The target is the HicA toxin (mRNAse) from Asinivirinae.

Target sequence: MRQYTQRGFIRIVKNNGFQYNRHNGDHAIYVNDKGRHISIPRNLECVIARRLIKENNLVTDIKKKKK

Starting nanobody, numbered sequentially like the target: EVQLVESGGGLVQPGGSLRLSCAASGRTSSIFVMAWFRQAPGQEREFVAGIFVGSGITLYADSVRGRFTNSRDNSKNTLYLQMNSLRAEDTAVYYCAATSSVTSGEAFEPKSMAYWGQGTLVTVSS

In silico complex, binder last:
């Protein structure tokens, strides 16, 4: 099971076209130009990261995303 | 609670311009998105333009891109819609909407909005 830090997960989210919008409490909010948003908790648990990846179809391999 | 009040609607000829305003009051510091929707008679409410408050990223429906400009005055909590090159099909009641919800997903669907104004009528007719 892959583990994610918040910082590492934010990098994945940015590579998928999201940019920082603002914090809401303990969550960093990222948005894209298609009207989607992702709320990333400070203490990012693996199950939450996997859910966000699935729900938002995030590409986690930079090489594959660029192809 | 957040209150939204639209203004600026009216009657205009095709090719004309109007500027709509939406003043937000109440607990406005937590607003995440603000948007314009419109509803013509017999139609469902449709997205027109929206803005993510923090980043300022603005989105437009394809039918208005290039003709409408969405902007927000952060100091006054007011959302503006500059409508140029108006057409008959732009005739509708225009609604301002907002939400403070940051649950992941689609930001600019009607069901995602927690606050709605009462609407301002725009009629484009010769």
């Amino acid at each position: 099971m892959r583990q994610y830090t918040q910082r590492g997960f934010i990098r994945i989210v940015k590579n998928n076209g999201f940019q920082y919008n603002r914090h809401n409490g303990d969550h960093a909010i990222y948005v894209n130009d298609k009207g989607r948003h992702i709320s990333i908790p400070r203490n990012l648990e693996c199950v939450i990261a996997r859910r966000l990846i699935k729900e938002n179809n995030l590409v986690t391999d930079i090489k594959k995303k660029k192809k | 609670e957040v209150q939204l009040v639209e203004s600026g609607g009216g009657l205009v000829q095709p090719g004309g311009s109007l500027r709509l305003s939406c003043a937000a009051s109440g607990r406005t510091s937590s607003i995440f998105v603000m948007a314009w929707f419109r509803q013509a008679p017999g139609q469902e409410r449709e997205f027109v333009a929206g803005i993510f408050v923090g980043s300022g990223i603005t989105l437009y429906a394809d039918s208005v891109r290039g003709r409408f400009t969405n902007s927000r005055d952060n100091s006054k909590n007011t959302l503006y819609l500059q409508m140029n090159s108006l057409r008959a099909e732009d005739t509708a009641v225009y609604y301002c909407a907002a939400t403070s919800s940051v649950t992941s997903g689609e930001a600019f669907e009607p069901k995602s909005m927690a606050y709605w104004g009462q609407g301002t009528l725009v009629t484009v007719s010769s």

All structures and binding outcomes here are computer predictions, not measurements.

## Round 1: Gly54, Ser104 and Met113

The nanobody mutations Gly54→Ala, Ser104→Thr and Met113→Leu are together predicted to be neutral. Ala54 rests against the target's Asn21 and Arg22, replacing a backbone hydrogen bond to Asn21. Thr104 loses serine's bond to the backbone of target Ser39, and residue 113 makes no lasting contact in either form. The starting sequence remains the working design.

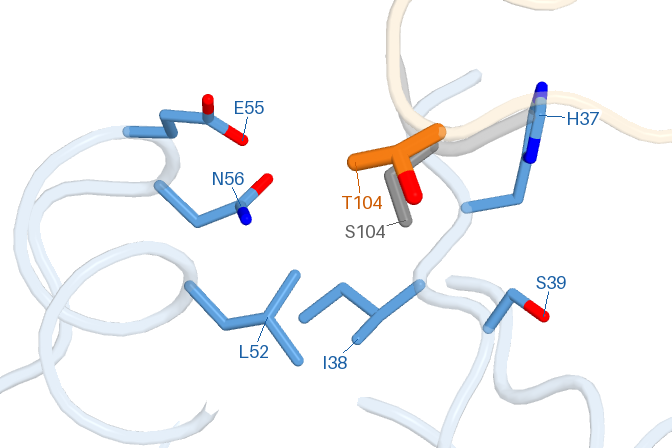
Ser104→Thr near target His37, Ile38 and Ser39, with the old side chain gray, the new one orange and target residues blue. These views use one predicted model apiece and draw its polar contacts as dashes; the discussion ignores those that don't recur across predictions.

## Round 2: Ser29

Ser29→Met, in CDR1, leaves the ranking essentially unchanged and is not kept. Both residues bond to target Arg22 through their backbone, which probably makes the side chain unimportant.

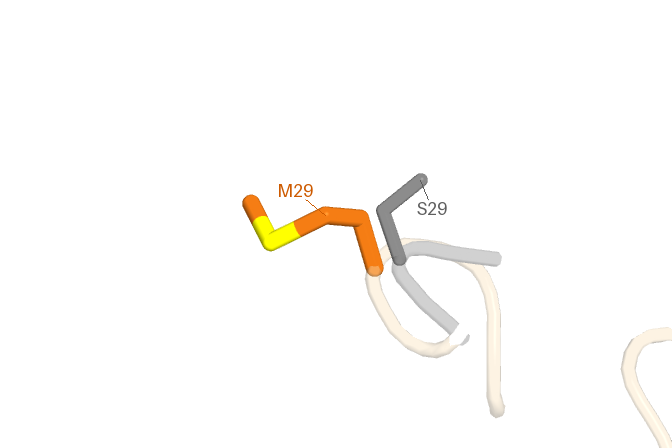
Ser29→Met, with no target residue near enough to be drawn.

## Round 3: Phe52 and Ser104

With Phe52→Leu and Ser104→Lys, the variant scores far below the working design. Phe52 in CDR2 had covered the target's Val31 and Gly35, while Ser104 in CDR3 bonded to its Ser39 backbone. The variant cannot be placed reliably on the target, and either mutation could be responsible.

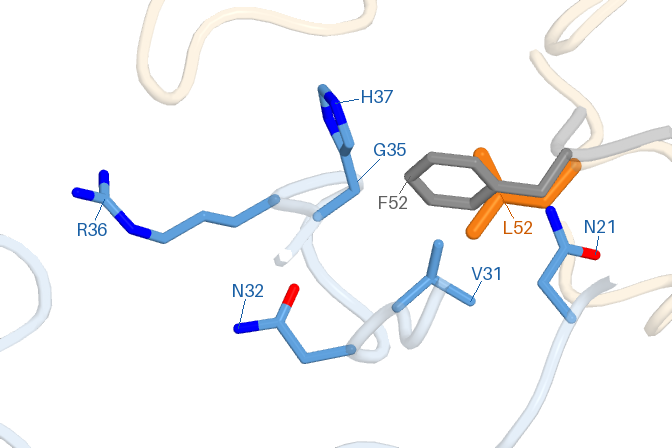
Phe52→Leu beside target Val31, Gly35 and His37.

## Round 4: Gly105

Gly105→Tyr is expected to make little difference. The backbone pairing with target His37 survives, and the tyrosine adds packing against the target's Arg36, Leu52, Glu55 and Asn56, with a hydrogen bond to Glu55. However, the neighboring Thr103 and Ser104 lose their original hydrogen bonds, perhaps offsetting the gain. Glycine stays.

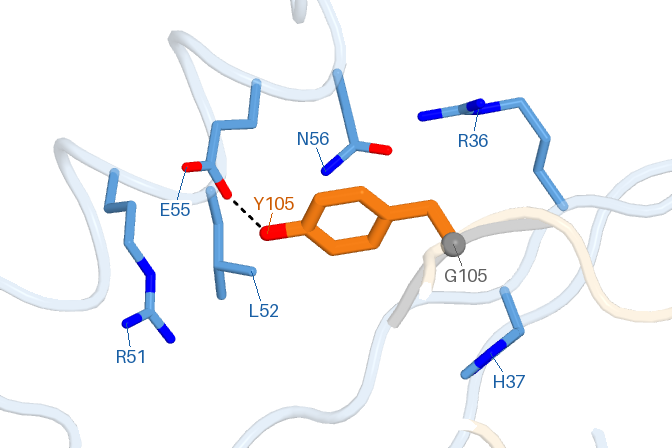
Gly105→Tyr among target Arg36, His37, Leu52 and Glu55.

## Round 5: Phe32 and Phe108

The pair Phe32→Ile and Phe108→Asp ranks lower. Phe32 in CDR1 had lain against the target's Ile29, Val31 and His37, and Phe108 in CDR3 against its Gly35. No dependable pose emerges without these rings, so lost packing is a plausible cause, though the mutations cannot be judged separately.

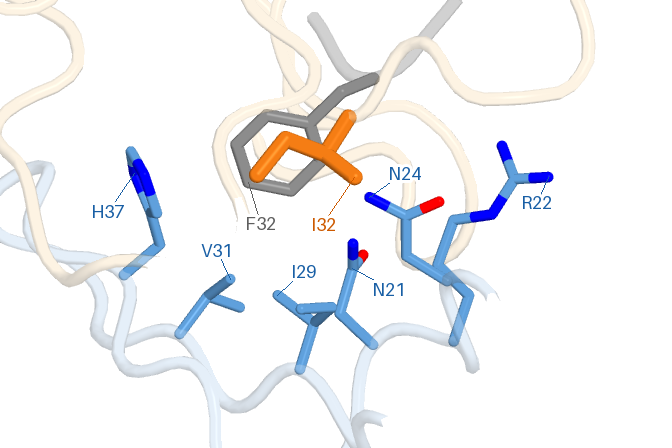
Phe32→Ile facing target Ile29, Val31 and His37.

## Round 6: Leu59

Leu59→Gly is predicted to boost binding. The leucine pressed against the target's Asp33, Lys34 and Gly35, whereas glycine only grazes Asp33. Nearby, the binder's Ile57 gains packing against target Val31 and Asp33, suggesting that removing bulk lets CDR2 settle closer. The gain comes even though binder Ser30 loses its bond to target Arg22 and binder Arg65 approaches the like-charged target Lys34. Gly59 enters the working design.

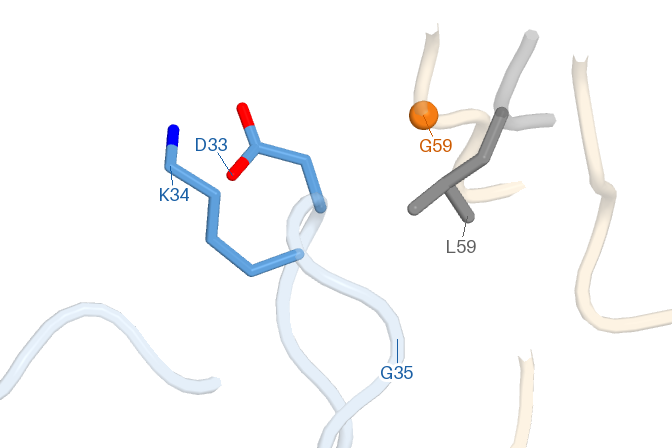
Leu59→Gly beside target Asp33, Lys34 and Gly35.

## Round 7: Phe52, Thr103 and Ser104

Combining Phe52→Val, Thr103→Ser and Ser104→Leu is expected to hurt badly, and leaves the binding orientation uncertain. Valine offers much less surface than the ring that covered the target's Val31, Gly35 and His37. This is another heavy loss involving a smaller residue at 52, but position 104 has changed both times, so the cause remains open.

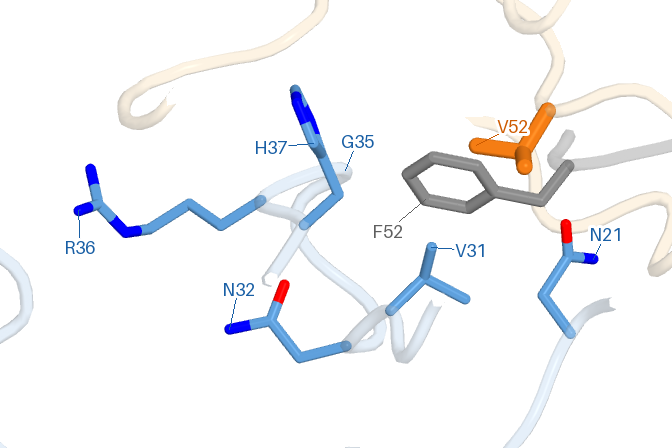
Phe52→Val near target Val31, Gly35 and His37.

## Round 8: Ile31, Ser55 and Glu106

Ile31→Leu, Ser55→Asn and Glu106→Tyr together score above the working design. Leu31 makes a backbone hydrogen bond to target Arg22, which Ile31 was only brushing. Asn55 still bonds to target Asn21 and, with its longer amide side chain, also reaches the target's Tyr20 backbone, although backbone bonds from binder residues 54 and 55 to Asn21 disappear.

Tyr106 trades a salt bridge with target Arg36 for packing against both Arg36 and Gly35, so that charge pair appears dispensable. All three mutations are carried forward, with no way to divide the credit.

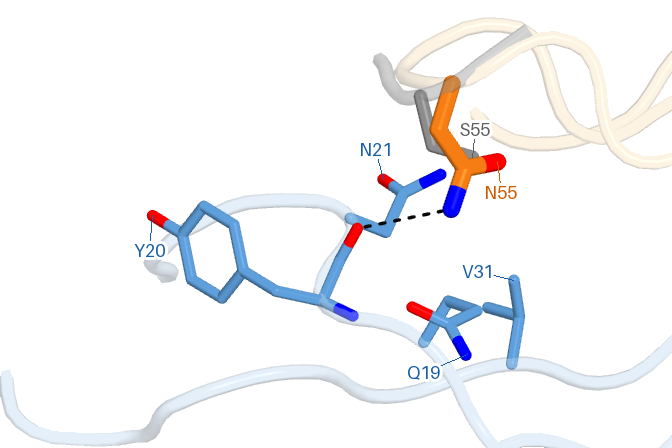
Ser55→Asn alongside target Gln19, Tyr20 and Asn21.

## Round 9: Gly59

Gly59→Phe is predicted to diminish binding. The ring restores the contacts that leucine once made with the target's Asp33, Lys34 and Gly35, but binder Phe32, Ile57 and Val102 each lose some packing. Bulk against this polar loop seems to keep the rest of the nanobody from seating well. Gly59 is retained.

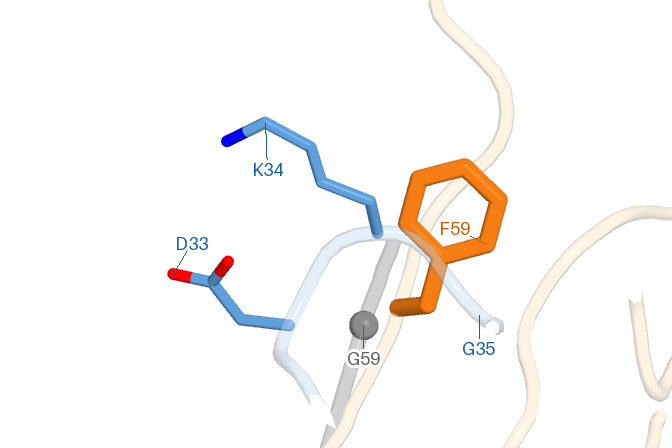
Gly59→Phe against target Asp33, Lys34 and Gly35.

## Round 10: Phe32, Val102 and Phe108

A variant carrying Phe32→Ala, Val102→Leu and Phe108→Ala ranks much lower and has no trustworthy pose. The alanines remove the rings that covered the target's Ile29 and Val31 region and its Lys34 and Gly35. That loss could mask any effect of enlarging Val102, which had fitted against target Asn24 and Ile29.

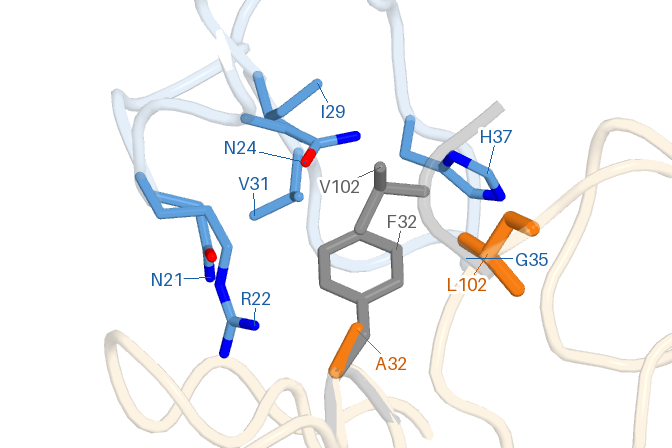
Phe32→Ala and Val102→Leu, overlaid on the earlier design's pose, near target Asn24, Ile29, Val31 and His37.

## Round 11: Ser112

Ser112→His is predicted to be deleterious. Neither residue touches the target consistently, so direct contacts do not explain the result. Binder Phe32, Val102 and Phe108 all lose some packing, which may reflect a change in the shape of CDR3.

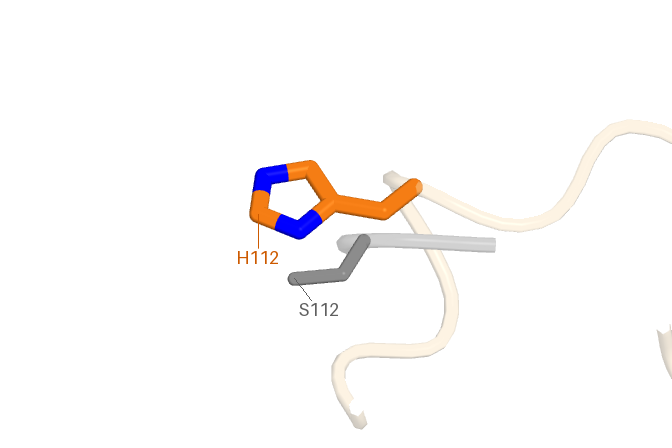
Ser112→His, with no target residue within drawing range.

## Round 12: Gly54 and Gly105

Gly54→Arg with Gly105→Lys scores below the working design. Arg54 lies against the target's Asn21 and Arg22, bringing two positive charges together where glycine made only slight contact. Lys105 simply preserves the backbone pairing with target His37. Repulsion is a reasonable suspect, but the lysine may also contribute.

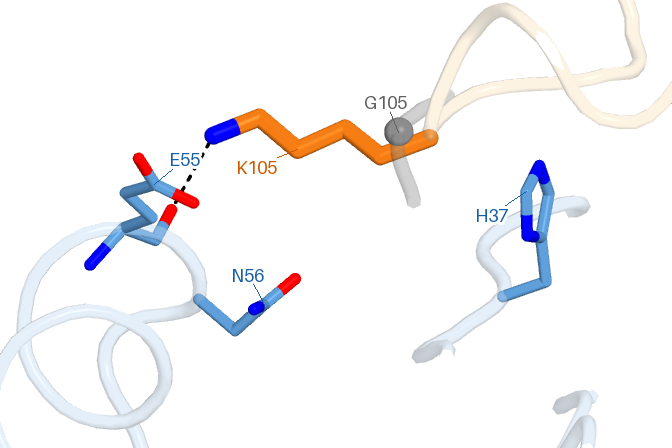
Gly105→Lys near target His37, Glu55 and Asn56.

## Round 13: Gly59, Thr103 and Ser104

Gly59→Glu, Thr103→Val and Ser104→Asp are predicted to diminish binding sharply, and no clear pose remains. Glutamate would add bulk and negative charge beside target Asp33. The other mutations alter the CDR3 segment that bonded to target His37 and Ser39, so several explanations are possible.

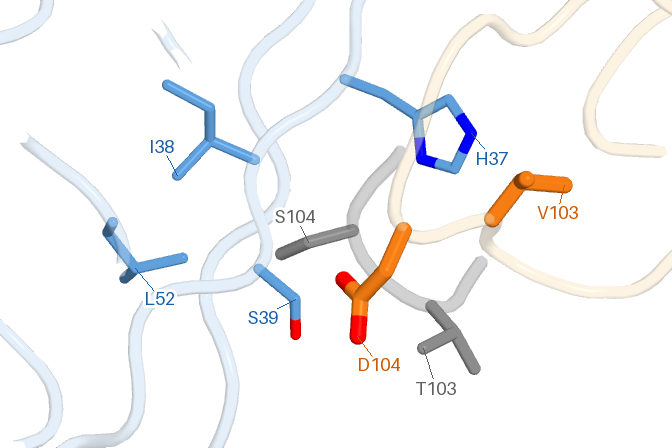
Ser104→Asp and Thr103→Val, superimposed on the earlier design's pose, beside target His37, Ile38 and Ser39.

## Round 14: Phe52

Phe52→Tyr ranks level with the working design. The ring still covers the target's Val31, Gly35 and His37, and the tyrosine adds hydrogen bonds to His37 and the backbone of Gly35 and Arg36. These may merely repay the cost of taking a hydroxyl out of water. Either ring appears to fit, and Phe52 stays.

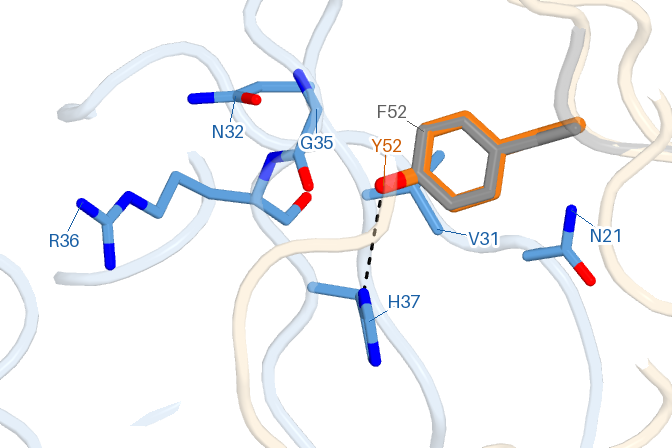
Phe52→Tyr beside target Val31, Gly35, Arg36 and His37.

## Round 15: Phe32

On its own, Phe32→Val is predicted to be strongly deleterious. Phenylalanine spanned the target's Asn21, Arg22, Ile29, Val31 and His37, and with valine the complex can no longer be modelled with confidence. This isolates position 32 and suggests that hydrophobicity alone is insufficient: the patch seems to need a broad side chain.

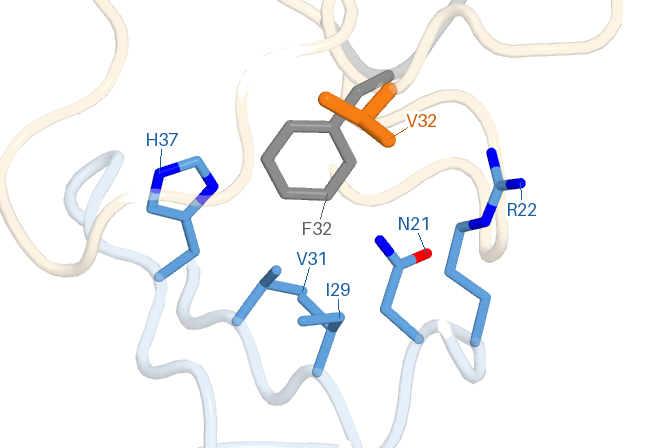
Phe32→Val opposite target Asn21, Arg22, Ile29, Val31 and His37.

## Round 16: Gly59 and Gly105

Together, Gly59→Asn and Gly105→Lys are expected to hurt. Asn59 contacts the target's Asp33, Lys34 and Gly35, while Lys105 keeps its backbone pairing and reaches target Glu55. Binder Phe32 and Val102 lose the same contacts as they did with Phe59. This fits the idea of crowding at 59, although Lys105 has now appeared in two lower-ranking variants.

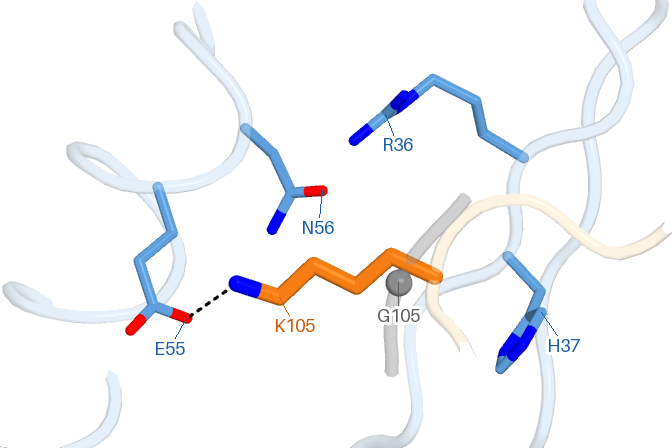
Gly105→Lys near target Arg36, His37 and Glu55.

## Round 17: Phe32, Ser104 and Gly105

The combination of Phe32→Ala, Ser104→Lys and Gly105→Leu scores far lower, without a reliable pose. Given the result with Val32, removing the ring from the target's Ile29 and Val31 could suffice. Little can therefore be inferred about the CDR3 mutations, at positions that bonded to target Ser39 and His37.

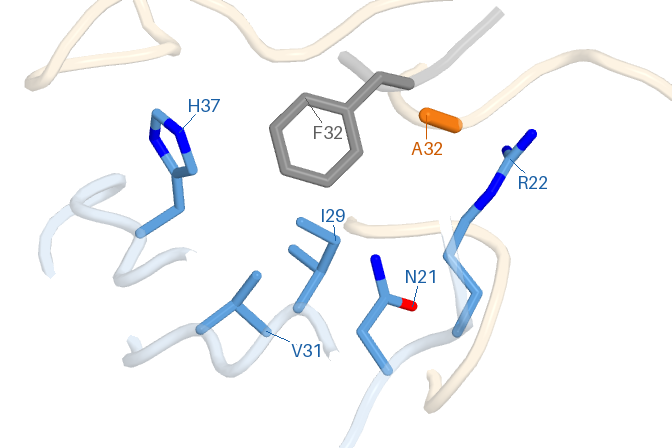
Phe32→Ala facing target Ile29, Val31 and His37.

## Round 18: Ser30 and Phe108

Ser30→Ala with Phe108→Trp is predicted to be beneficial. Residue 30 only skims target Arg22 in either form, and tryptophan lies against the target's Lys34 and Gly35, as phenylalanine did. The larger ring may cover that loop better, but the unchanged contacts do not establish which mutation helps. Both join the working design.

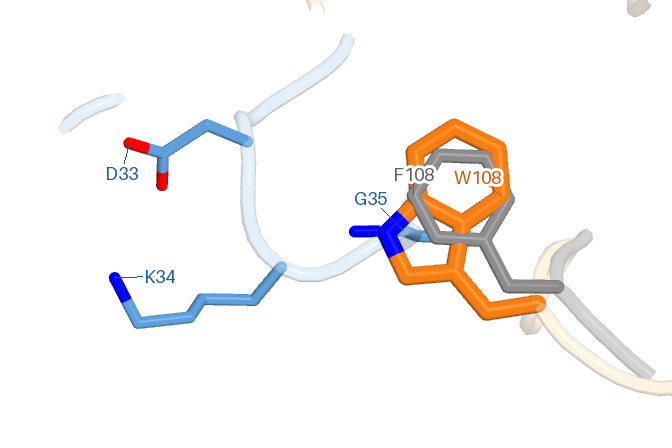
Phe108→Trp beside target Asp33, Lys34 and Gly35.

## Round 19: Phe32, Thr58 and Gly59

With Phe32→Leu, Thr58→Tyr and Gly59→Tyr, the design ranks far lower and its placement is unresolved. The variant removes the ring at 32 and adds bulk where Thr58 and Gly59 had just grazed target Asp33. Changes of this kind at 32 and 59 were each unfavorable alone, so both may contribute. None of these mutations is kept.

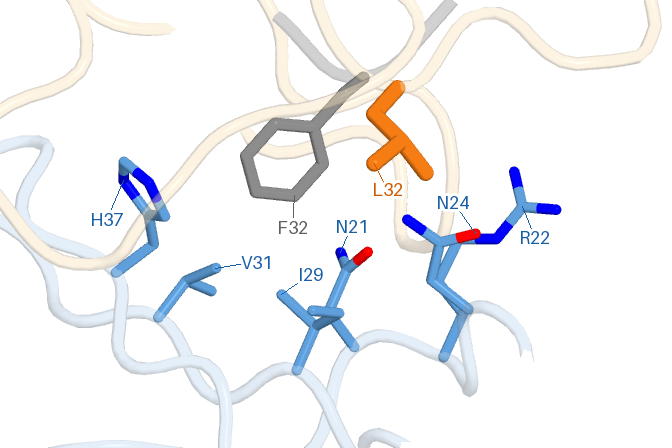
Phe32→Leu near target Asn21, Ile29, Val31 and His37.

## What the predictions favor

The best design is that of round 18, which carries Ser30→Ala, Ile31→Leu, Ser55→Asn, Leu59→Gly, Glu106→Tyr and Phe108→Trp. It ranks far above the starting nanobody, and its interface is modelled with confidence.

Final sequence: EVQLVESGGGLVQPGGSLRLSCAASGRTSALFVMAWFRQAPGQEREFVAGIFVGNGITGYADSVRGRFTNSRDNSKNTLYLQMNSLRAEDTAVYYCAATSSVTSGYAWEPKSMAYWGQGTLVTVSS

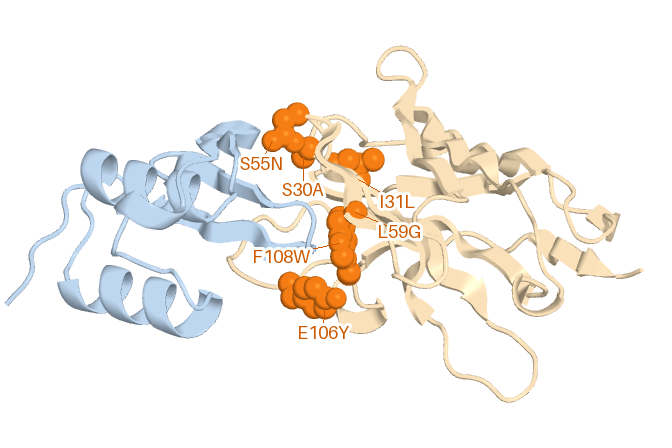
The final complex, with the target pale blue, the binder pale orange and side chains that differ from the start as orange spheres.

The predictions favor aromatic residues over the target's exposed strands. The evidence is strongest for binder Phe32, on target Ile29, Val31 and His37. At binder position 52, phenylalanine and tyrosine both fit. Tyr106 and Trp108 suit the target's Lys34 to Arg36 stretch, though each arrived with other mutations. Binder Ile57 and Val102 supply further hydrophobic packing.

Hydrogen bonds complete the interface. The backbone of binder residues 103, 105 and 107 engages target His37 and Gly35, and Ser104 reaches the target's Ser39 backbone. The backbone of binder Leu31 and Val53, together with the polar Asn55, holds the target's Tyr20 to Arg22.

At binder position 59, the predictions favor glycine, leaving room for the target's Asp33 to Gly35 loop. They argue against bulk there, a smaller side chain at 32 and histidine at 112. More tentatively, they disfavor losing the ring at 52 or 108 and introducing positive charge at 54 or 105. Added contacts at one position offer no predicted benefit when they cost the fit elsewhere.